Nanobody variants against DinB

Target, damage-inducible protein DinB from Bacteroidota: MHLQNLTTRFIRYNLWANERLASWLMTVDRNILYEKTGSSFGTIDRTLQHMLSAQIYWLTLFTKGQITEFSQPIRENAVDQIIADLIISSQQLIDGLSVLNEQQLTERIKVSDSTQSRYEYILHIVNHGSYHRGQVVTMCRALGITGEIPVTDYDAYLWWIENM

Starting nanobody, numbered sequentially along the chain: EVQLVESGGGLVQPGGSLRLSCVGSGRNFRDFPVGWYRQAPGQEPEFLARIILAGLAIYADSVKGRFTISRDLAKSTVYLQMDYLKPEDTAVYYCNAENKVLDLEAWGQGTQVTVSS

Here is the predicted structure of the unmutated complex.
Amino acid sequence: MHLQNLTTRFIRYNLWANERLASWLMTVDRNILYEKTGSSFGTIDRTLQHMLSAQIYWLTLFTKGQITEFSQPIRENAVDQIIADLIISSQQLIDGLSVLNEQQLTERIKVSDSTQSRYEYILHIVNHGSYHRGQVVTMCRALGITGEIPVTDYDAYLWWIENM
Amino acid sequence: EVQLVESGGGLVQPGGSLRLSCVGSGRNFRDFPVGWYRQAPGQEPEFLARIILAGLAIYADSVKGRFTISRDLAKSTVYLQMDYLKPEDTAVYYCNAENKVLDLEAWGQGTQVTVSS
Repeated sequence: MHLQNLTTRFIRYNLWANERLASWLMTVDRNILYEKTGSSFGTIDRTLQHMLSAQIYWLTLFTKGQITEFSQPIRENAVDQIIADLIISSQQLIDGLSVLNEQQLTERIKVSDSTQSRYEYILHIVNHGSYHRGQVVTMCRALGITGEIPVTDYDAYLWWIENM
Repeated sequence: EVQLVESGGGLVQPGGSLRLSCVGSGRNFRDFPVGWYRQAPGQEPEFLARIILAGLAIYADSVKGRFTISRDLAKSTVYLQMDYLKPEDTAVYYCNAENKVLDLEAWGQGTQVTVSS
């Protein structure tokens, strides 16, 4: 089992999960996405913005690229742009990270006060996304959204792949 | 497998409009983002627009405001409405269905659009 196969599968899962969350959020009243809650970022749209900013940060670091070209969202219709950019940056993460070979993935790099193998940061990107997707769903429930919740568990993704 | 068939191309005068259709078939077509590209002879393909699975549209700057992508899931069809056409829009137009999660991609055969007086 090659590390490249593992990390590529996990970063593809990240896109799959964000697409499912995005599709569900498009059924939610836009006003709900701006409502204040007791969460760390105050609102759903700010939580989504944080997820996007984190993905852009890591994409820039790994690609040395011009991936921070996303404009600051305008308040009106801004959450749709955040959602679209989250999906775009998730696709770009696949493009930029799936090409790393085993040597590049195992190379340790210093980021801030931490030194880890590149693959550990890739695991962090995906795990961080899962953490905040859970917050978003919880905030929607707290604001009174009922009905089905997007299933974004990793084992659901594996089942989905097998039954395609 | 996903298969795509474009239609709706033709000859149109500058300032005119056309609507291209991309009819998809295959088991998982609704799970694919669908985009439109164009290619003039001797040029690299140019991205124009894509509709992602959430239903949001993404446009290249060159066509923003003139082209509109839309999707009818019930008809398994993605449309590209092209308004205010210019001679520079002359090209073969291709639809593309790409799902990076599945590492799968399909292209249509292309439909010619010619904008000329």

All structures and effects on binding were computed, and none was tested by experiment.

Variant 1. In silico, Asn28Gly/Lys100Tyr greatly lowered affinity for the target. In the starting binder, Asn28 in CDR1 lay against target Met164, while Lys100 in CDR3 rested on target Gln91 and formed a salt bridge with target Asp95. The variant could not be placed reliably. Losing the charge pair was a plausible cause, but the two swaps were not separated. Neither was kept.

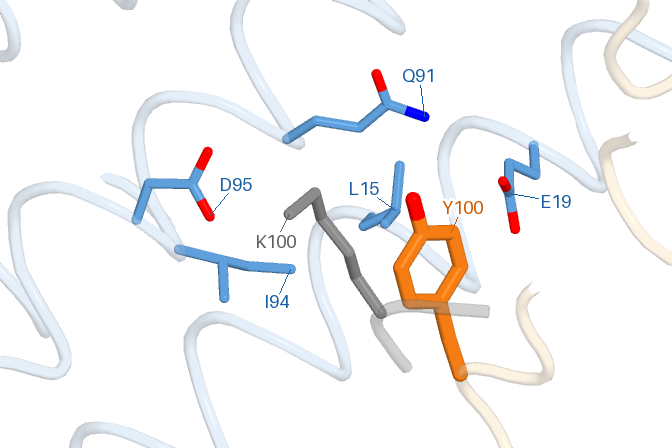
Lys100Tyr overlaid on the earlier pose, with the old side chain gray, the new one orange, and target Leu15, Glu19, Gln91, Ile94 and Asp95 blue. Only one of the repeated predictions is pictured each time, with dashes for its possible hydrogen bonds; the description keeps to bonds found in a majority of the models.

Variant 2. Taken alone, Ile58Val was predicted to bind more tightly than the starting design. This CDR2 position met target Ile88 both before and after the swap. Valine kept the branched, nonpolar shape with one carbon fewer, but the unchanged contact did not explain the gain. Val58 was carried forward.

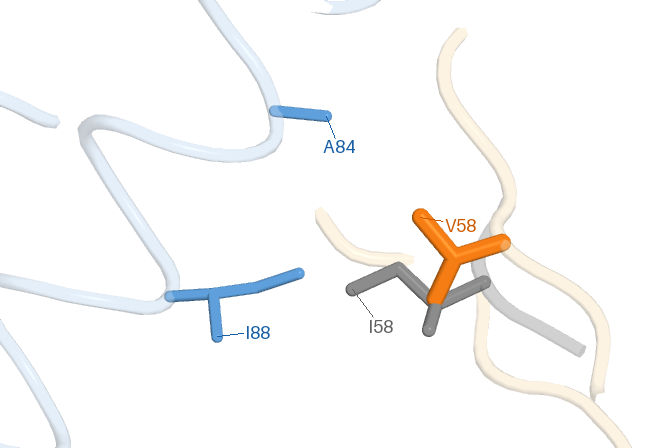
Ile58Val beside target Ala84 and Ile88.

Variant 3. Given Asp31Glu, the nanobody was expected to bind better. Asp31 in CDR1 had no stable partner, whereas Glu31 reached target Trp160 and Met164, probably through its extra methylene. Binder Ala54 also took over from Leu53 against target Ala22, and binder Val101 gained target Tyr157. This became the best design so far.

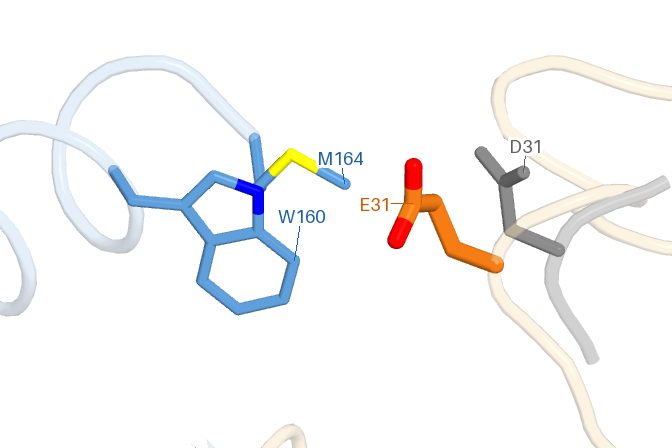
Asp31Glu with target Trp160 and Met164.

Variant 4. Val101Leu sharply reduced the modeled affinity. Val101 in CDR3 sat against target Leu15, Trp16 and Tyr157. Leucine kept the first two but exchanged Tyr157 for target Arg12 and Trp160. Binder Asn28, Glu31 and Leu53 lost target Met164, Trp160 and Glu19, respectively, suggesting that the longer side chain shifted the neighboring loops. Val101 stayed.

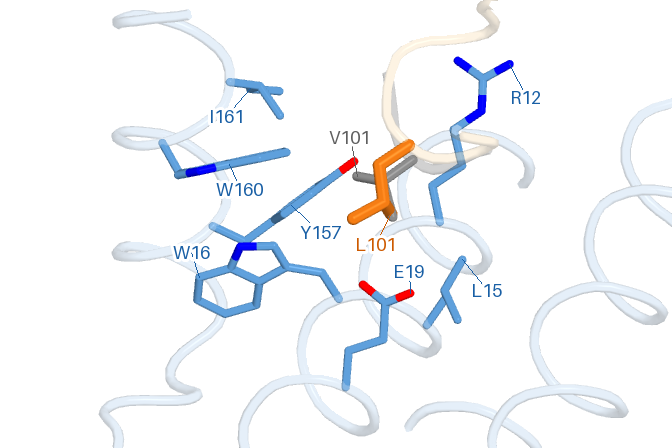
Val101Leu among target Arg12, Leu15, Trp16, Tyr157 and Trp160.

Variant 5. The Asn28Ile/Pro33Glu variant was predicted to bind more tightly than the best design so far. In CDR1, Ile28 only grazed target Met164, where asparagine had made fuller contact. Binder Pro33 had brushed target Glu19, and Glu33 now hydrogen-bonded to target Gln91, as did binder Arg50. These new bonds may have outweighed placing a negative charge near Glu19, although neither swap could be credited separately. Both were carried forward.

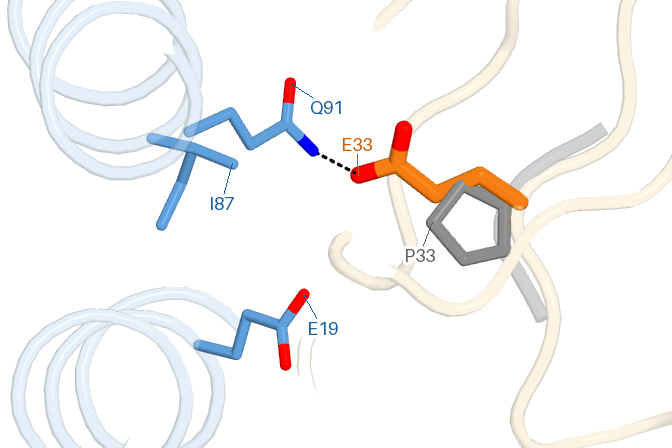
Pro33Glu near target Glu19, Ile87 and Gln91.

Variant 6. With Asn99Met, the nanobody was expected to bind worse. Asn99 in CDR3 skimmed target Trp160, and methionine made only marginal contact with that ring and target Met164. Binder Phe47 gained target Phe70, and binder Leu56 and Ala57 reached target Arg75. However, binder Asp103 lost its salt bridge to target Arg12, which perhaps cost more than those additions returned. The swap was dropped.

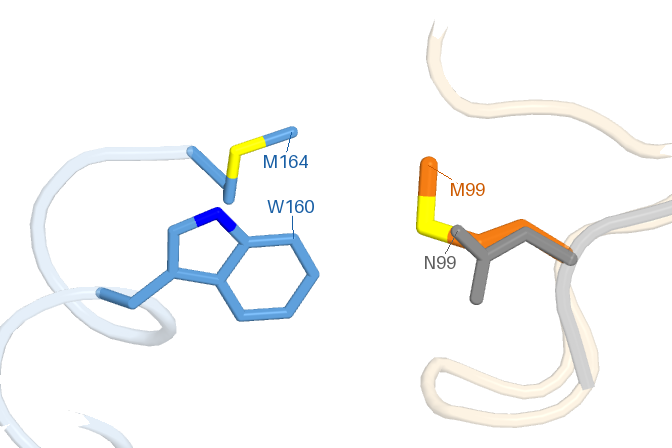
Asn99Met beside target Trp160 and Met164.

Variant 7. In silico, Ala54Leu lowered affinity by a wide margin. The methyl group of Ala54 in CDR2 had rested on target Ala22, and with leucine no dependable binding pose emerged. A close approach between two alanines probably left little room for a bulkier group. Ala54 was retained.

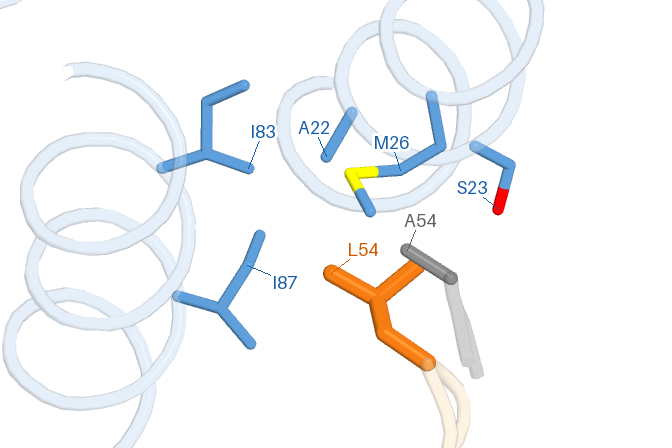
Ala54Leu with target Ala22, Ser23, Met26, Ile83 and Ile87.

Variant 8. On its own, Ala54Gln was predicted to bind much less tightly than the best design so far. Glutamine gave up target Ala22 and scarcely reached target Met26. Binder Leu53 moved from target Glu19 to Ala22, and binder Leu56 lost target Asp80. The long polar side chain appeared to disturb how CDR2 sat on the helices, and it was not kept.

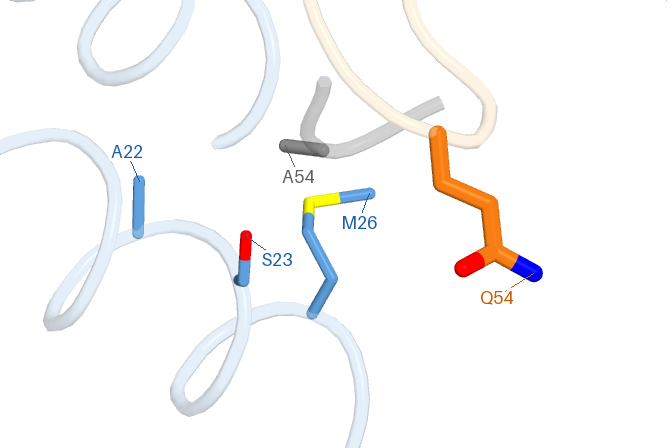
Ala54Gln near target Ala22, Ser23 and Met26.

Variant 9. Given Glu33Thr/Asp103Thr, the nanobody was expected to bind worse. Thr33 preserved the hydrogen bond to target Gln91 and removed the like charge near target Glu19. In CDR3, Thr103 made a hydrogen bond to target Arg12 where aspartate had made a salt bridge. Binder Arg50 and Ile52 also lost target Gln91 and Ala84, respectively. Either the missing charge pair or these indirect losses could have been responsible. Both swaps were discarded.

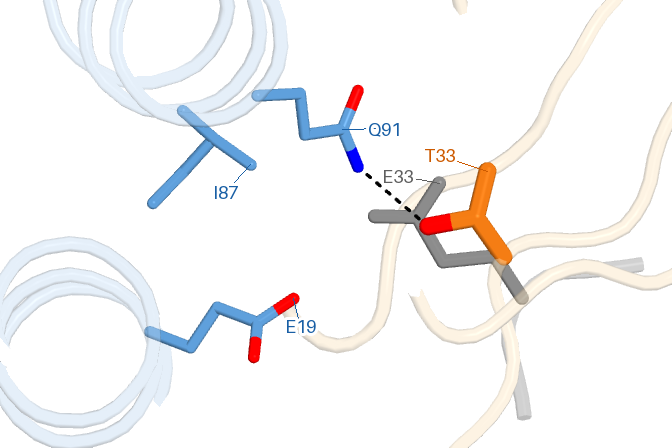
Glu33Thr with target Glu19, Ile87 and Gln91.

Variant 10. Glu33Pro/Leu53Lys lowered the computed affinity. Restoring proline removed the hydrogen bond from position 33 to target Gln91. In CDR2, Leu53 had lain against target Glu19, but lysine only brushed it and target Ser23, forming no salt bridge despite its complementary charge. Binder Arg50 and Ile52 lost the same contacts as in variant 9, hinting that Glu33 supported them. Neither swap was kept.

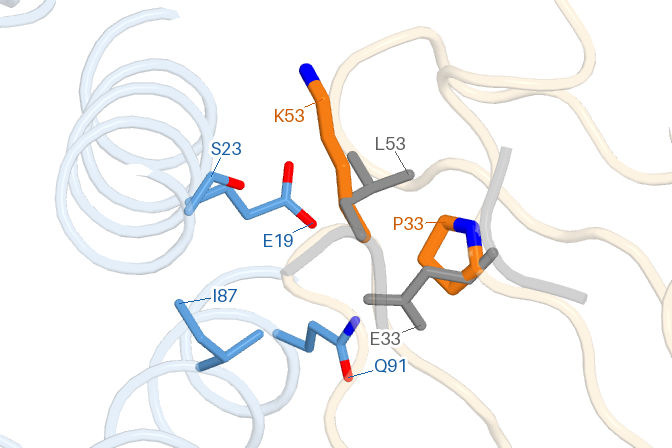
Glu33Pro/Leu53Lys among target Glu19, Ser23, Ile87 and Gln91.

Variant 11. Taken alone, Ala54Ile was predicted to bind less tightly than the best design so far. Isoleucine kept target Ala22 and added Ser23 and Met26 on the same helix. Binder Leu56 and Ala57 gained target Arg75, and binder Val58 gained target Phe70. Yet binder Leu53 lost target Glu19, and Leu56 lost target Ile83. The added bulk again seemed to displace CDR2, though at less cost than leucine or glutamine. Alanine stayed.

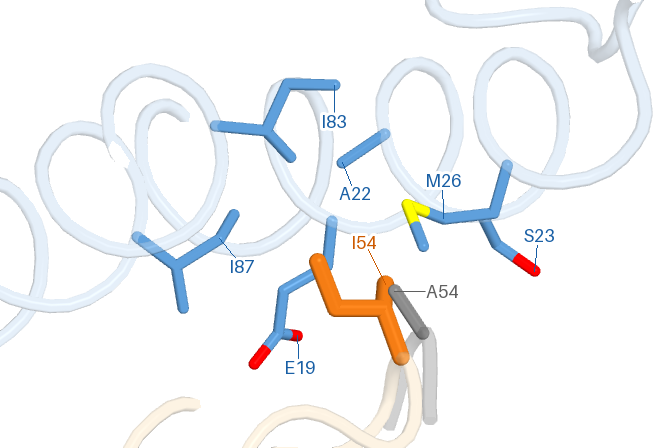
Ala54Ile with target Glu19, Ala22, Ser23, Met26, Ile83 and Ile87.

Variant 12. With Leu56Ser/Leu102Met, the nanobody was expected to bind far worse. Leu56 in CDR2 had spanned target Met26, Asp80, Ile83 and Ala84, while Leu102 in CDR3 had covered target Trp160 and Met164. The variant had no well-defined placement. Small, polar serine probably could not replace leucine's broad contact, but methionine may also have contributed. Both leucines were retained.

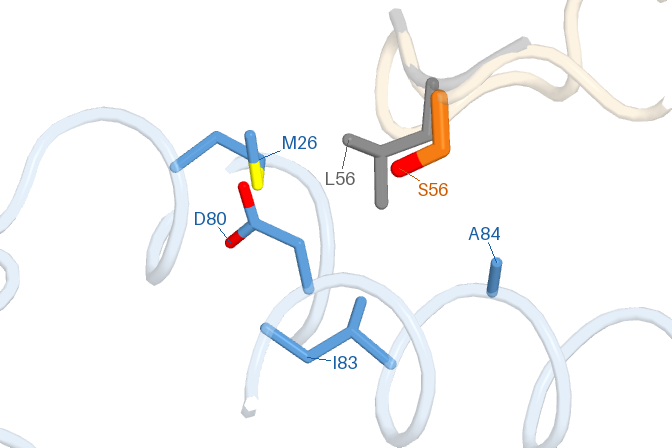
Leu56Ser overlaid on the earlier pose, with target Met26, Asp80, Ile83 and Ala84.

Variant 13. In silico, Leu102Ala caused a large drop in affinity. Alanine still met target Met164 but no longer reached target Trp160. A new backbone hydrogen bond from binder Ala57 to target Arg75, and contact between binder Lys100 and target Leu15, did not compensate. This suggested that nonpolar cover of the tryptophan ring mattered. The swap was dropped.

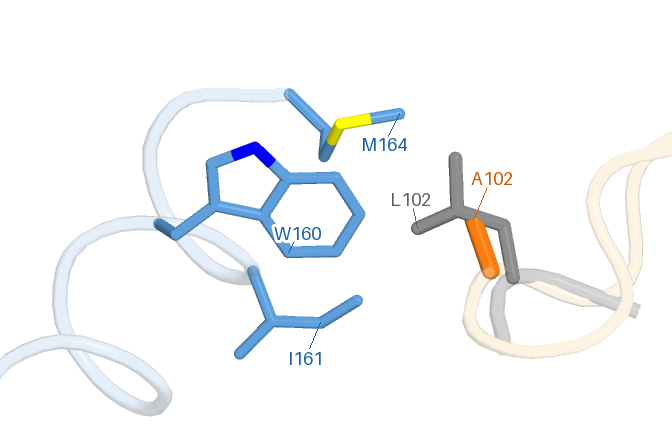
Leu102Ala beside target Trp160, Ile161 and Met164.

Variant 14. The Arg27Thr/Asp103Ser variant was predicted to bind less tightly than the best design so far. Position 27 in CDR1 lost a glancing contact with target Met164, and Ser103 only grazed target Arg12, leaving no salt bridge. Binder Glu31 also lost target Trp160. As in variants 6 and 9, the broken charge pair was a likely contributor, though it was not isolated. Neither swap was kept.

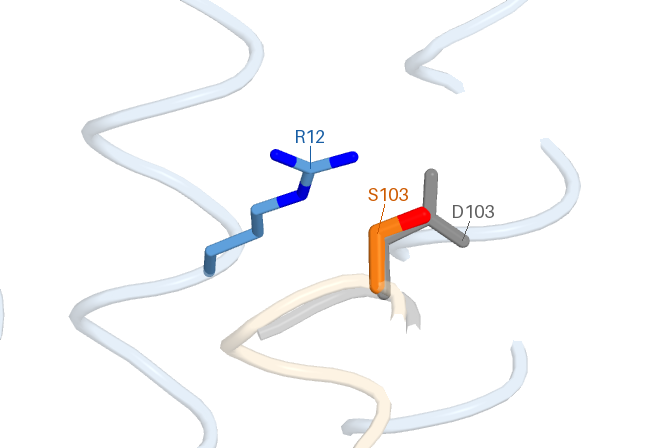
Asp103Ser next to target Arg12.

Variant 15. Given Glu31Tyr, the nanobody was expected to bind much worse. In the best design so far, Glu31 lay against target Trp160 and also formed a salt bridge with target Arg20. Tyrosine yielded no trustworthy pose. Its neutral ring could not preserve the charge pair and may have been too bulky for the site. Glu31 stayed.

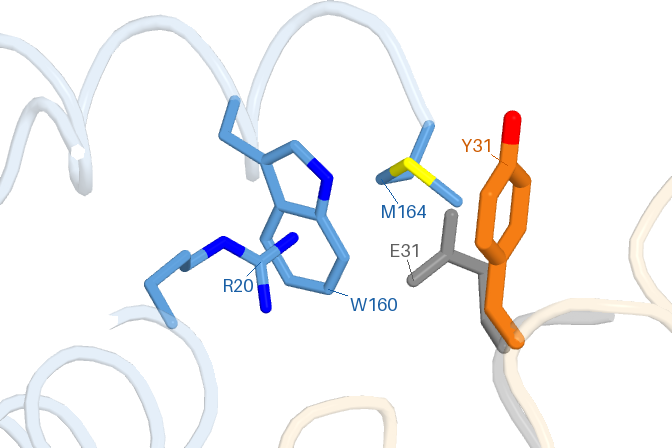
Glu31Tyr overlaid on the earlier pose, with target Arg20, Trp160 and Met164.

Variant 16. Ala54Trp greatly lowered the modeled affinity. Where alanine had fitted against target Ala22, tryptophan left the binder without a reliable placement. This agreed with the limited space inferred from the other three swaps here, and it was not kept.

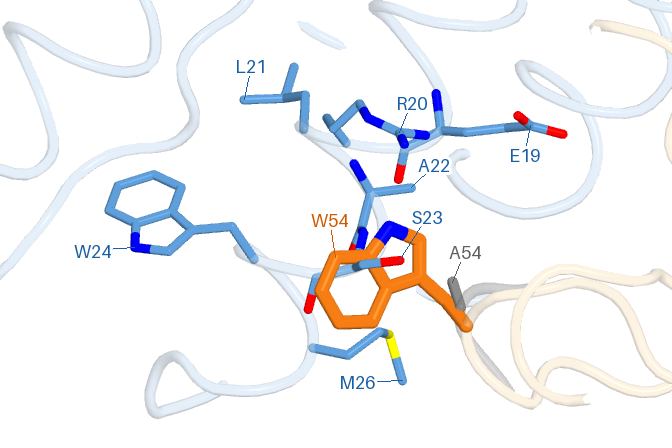
Ala54Trp overlaid on the earlier pose, with target Glu19 through Trp24 and Met26.

The best design overall was variant 5, which carried Asn28Ile/Asp31Glu/Pro33Glu/Ile58Val. It was predicted to bind far better than the starting nanobody, with a confidently modeled interface.

Final sequence: EVQLVESGGGLVQPGGSLRLSCVGSGRIFREFEVGWYRQAPGQEPEFLARIILAGLAVYADSVKGRFTISRDLAKSTVYLQMDYLKPEDTAVYYCNAENKVLDLEAWGQGTQVTVSS

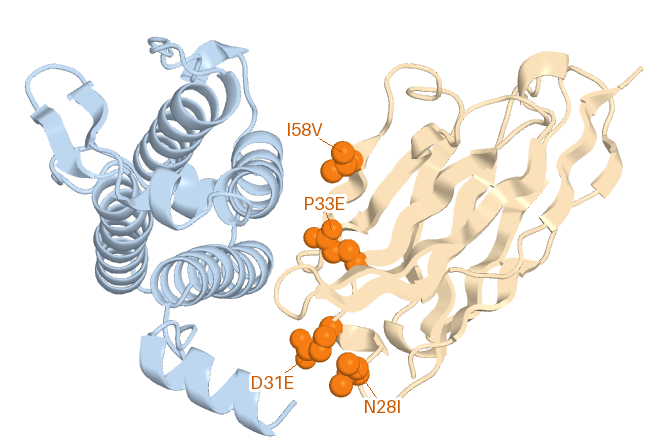
The whole final complex, with the target pale blue, the binder pale orange and the side chains that differ from the start as orange spheres.

The predictions favored closely fitted nonpolar side chains on two target patches. In CDR2, Ile52, Leu56 and Val58 together covered target Met26, Ile83, Ala84, Ile87 and Ile88, with Leu53 against target Glu19 and a small Ala54 against target Ala22. In CDR3, compact Val101 suited target Leu15, Trp16, Tyr157 and Trp160, while position 102 appeared to need leucine's reach to cover Trp160.

Around these patches, the predictions favored complementary charges: binder Glu31 with target Arg20, binder Lys100 with target Asp95, and binder Asp103 with target Arg12. Hydrogen bonds from binder Glu33 and Arg50 to target Gln91 completed the preferred interface. The models disfavored enlarging binder positions 54 or 101 and trimming Leu102. They also disfavored variants that removed a salt bridge or made position 56 small and polar, although much of that evidence came from paired swaps. Added contacts with target Phe70 or Arg75 never made up for disturbing the existing fit.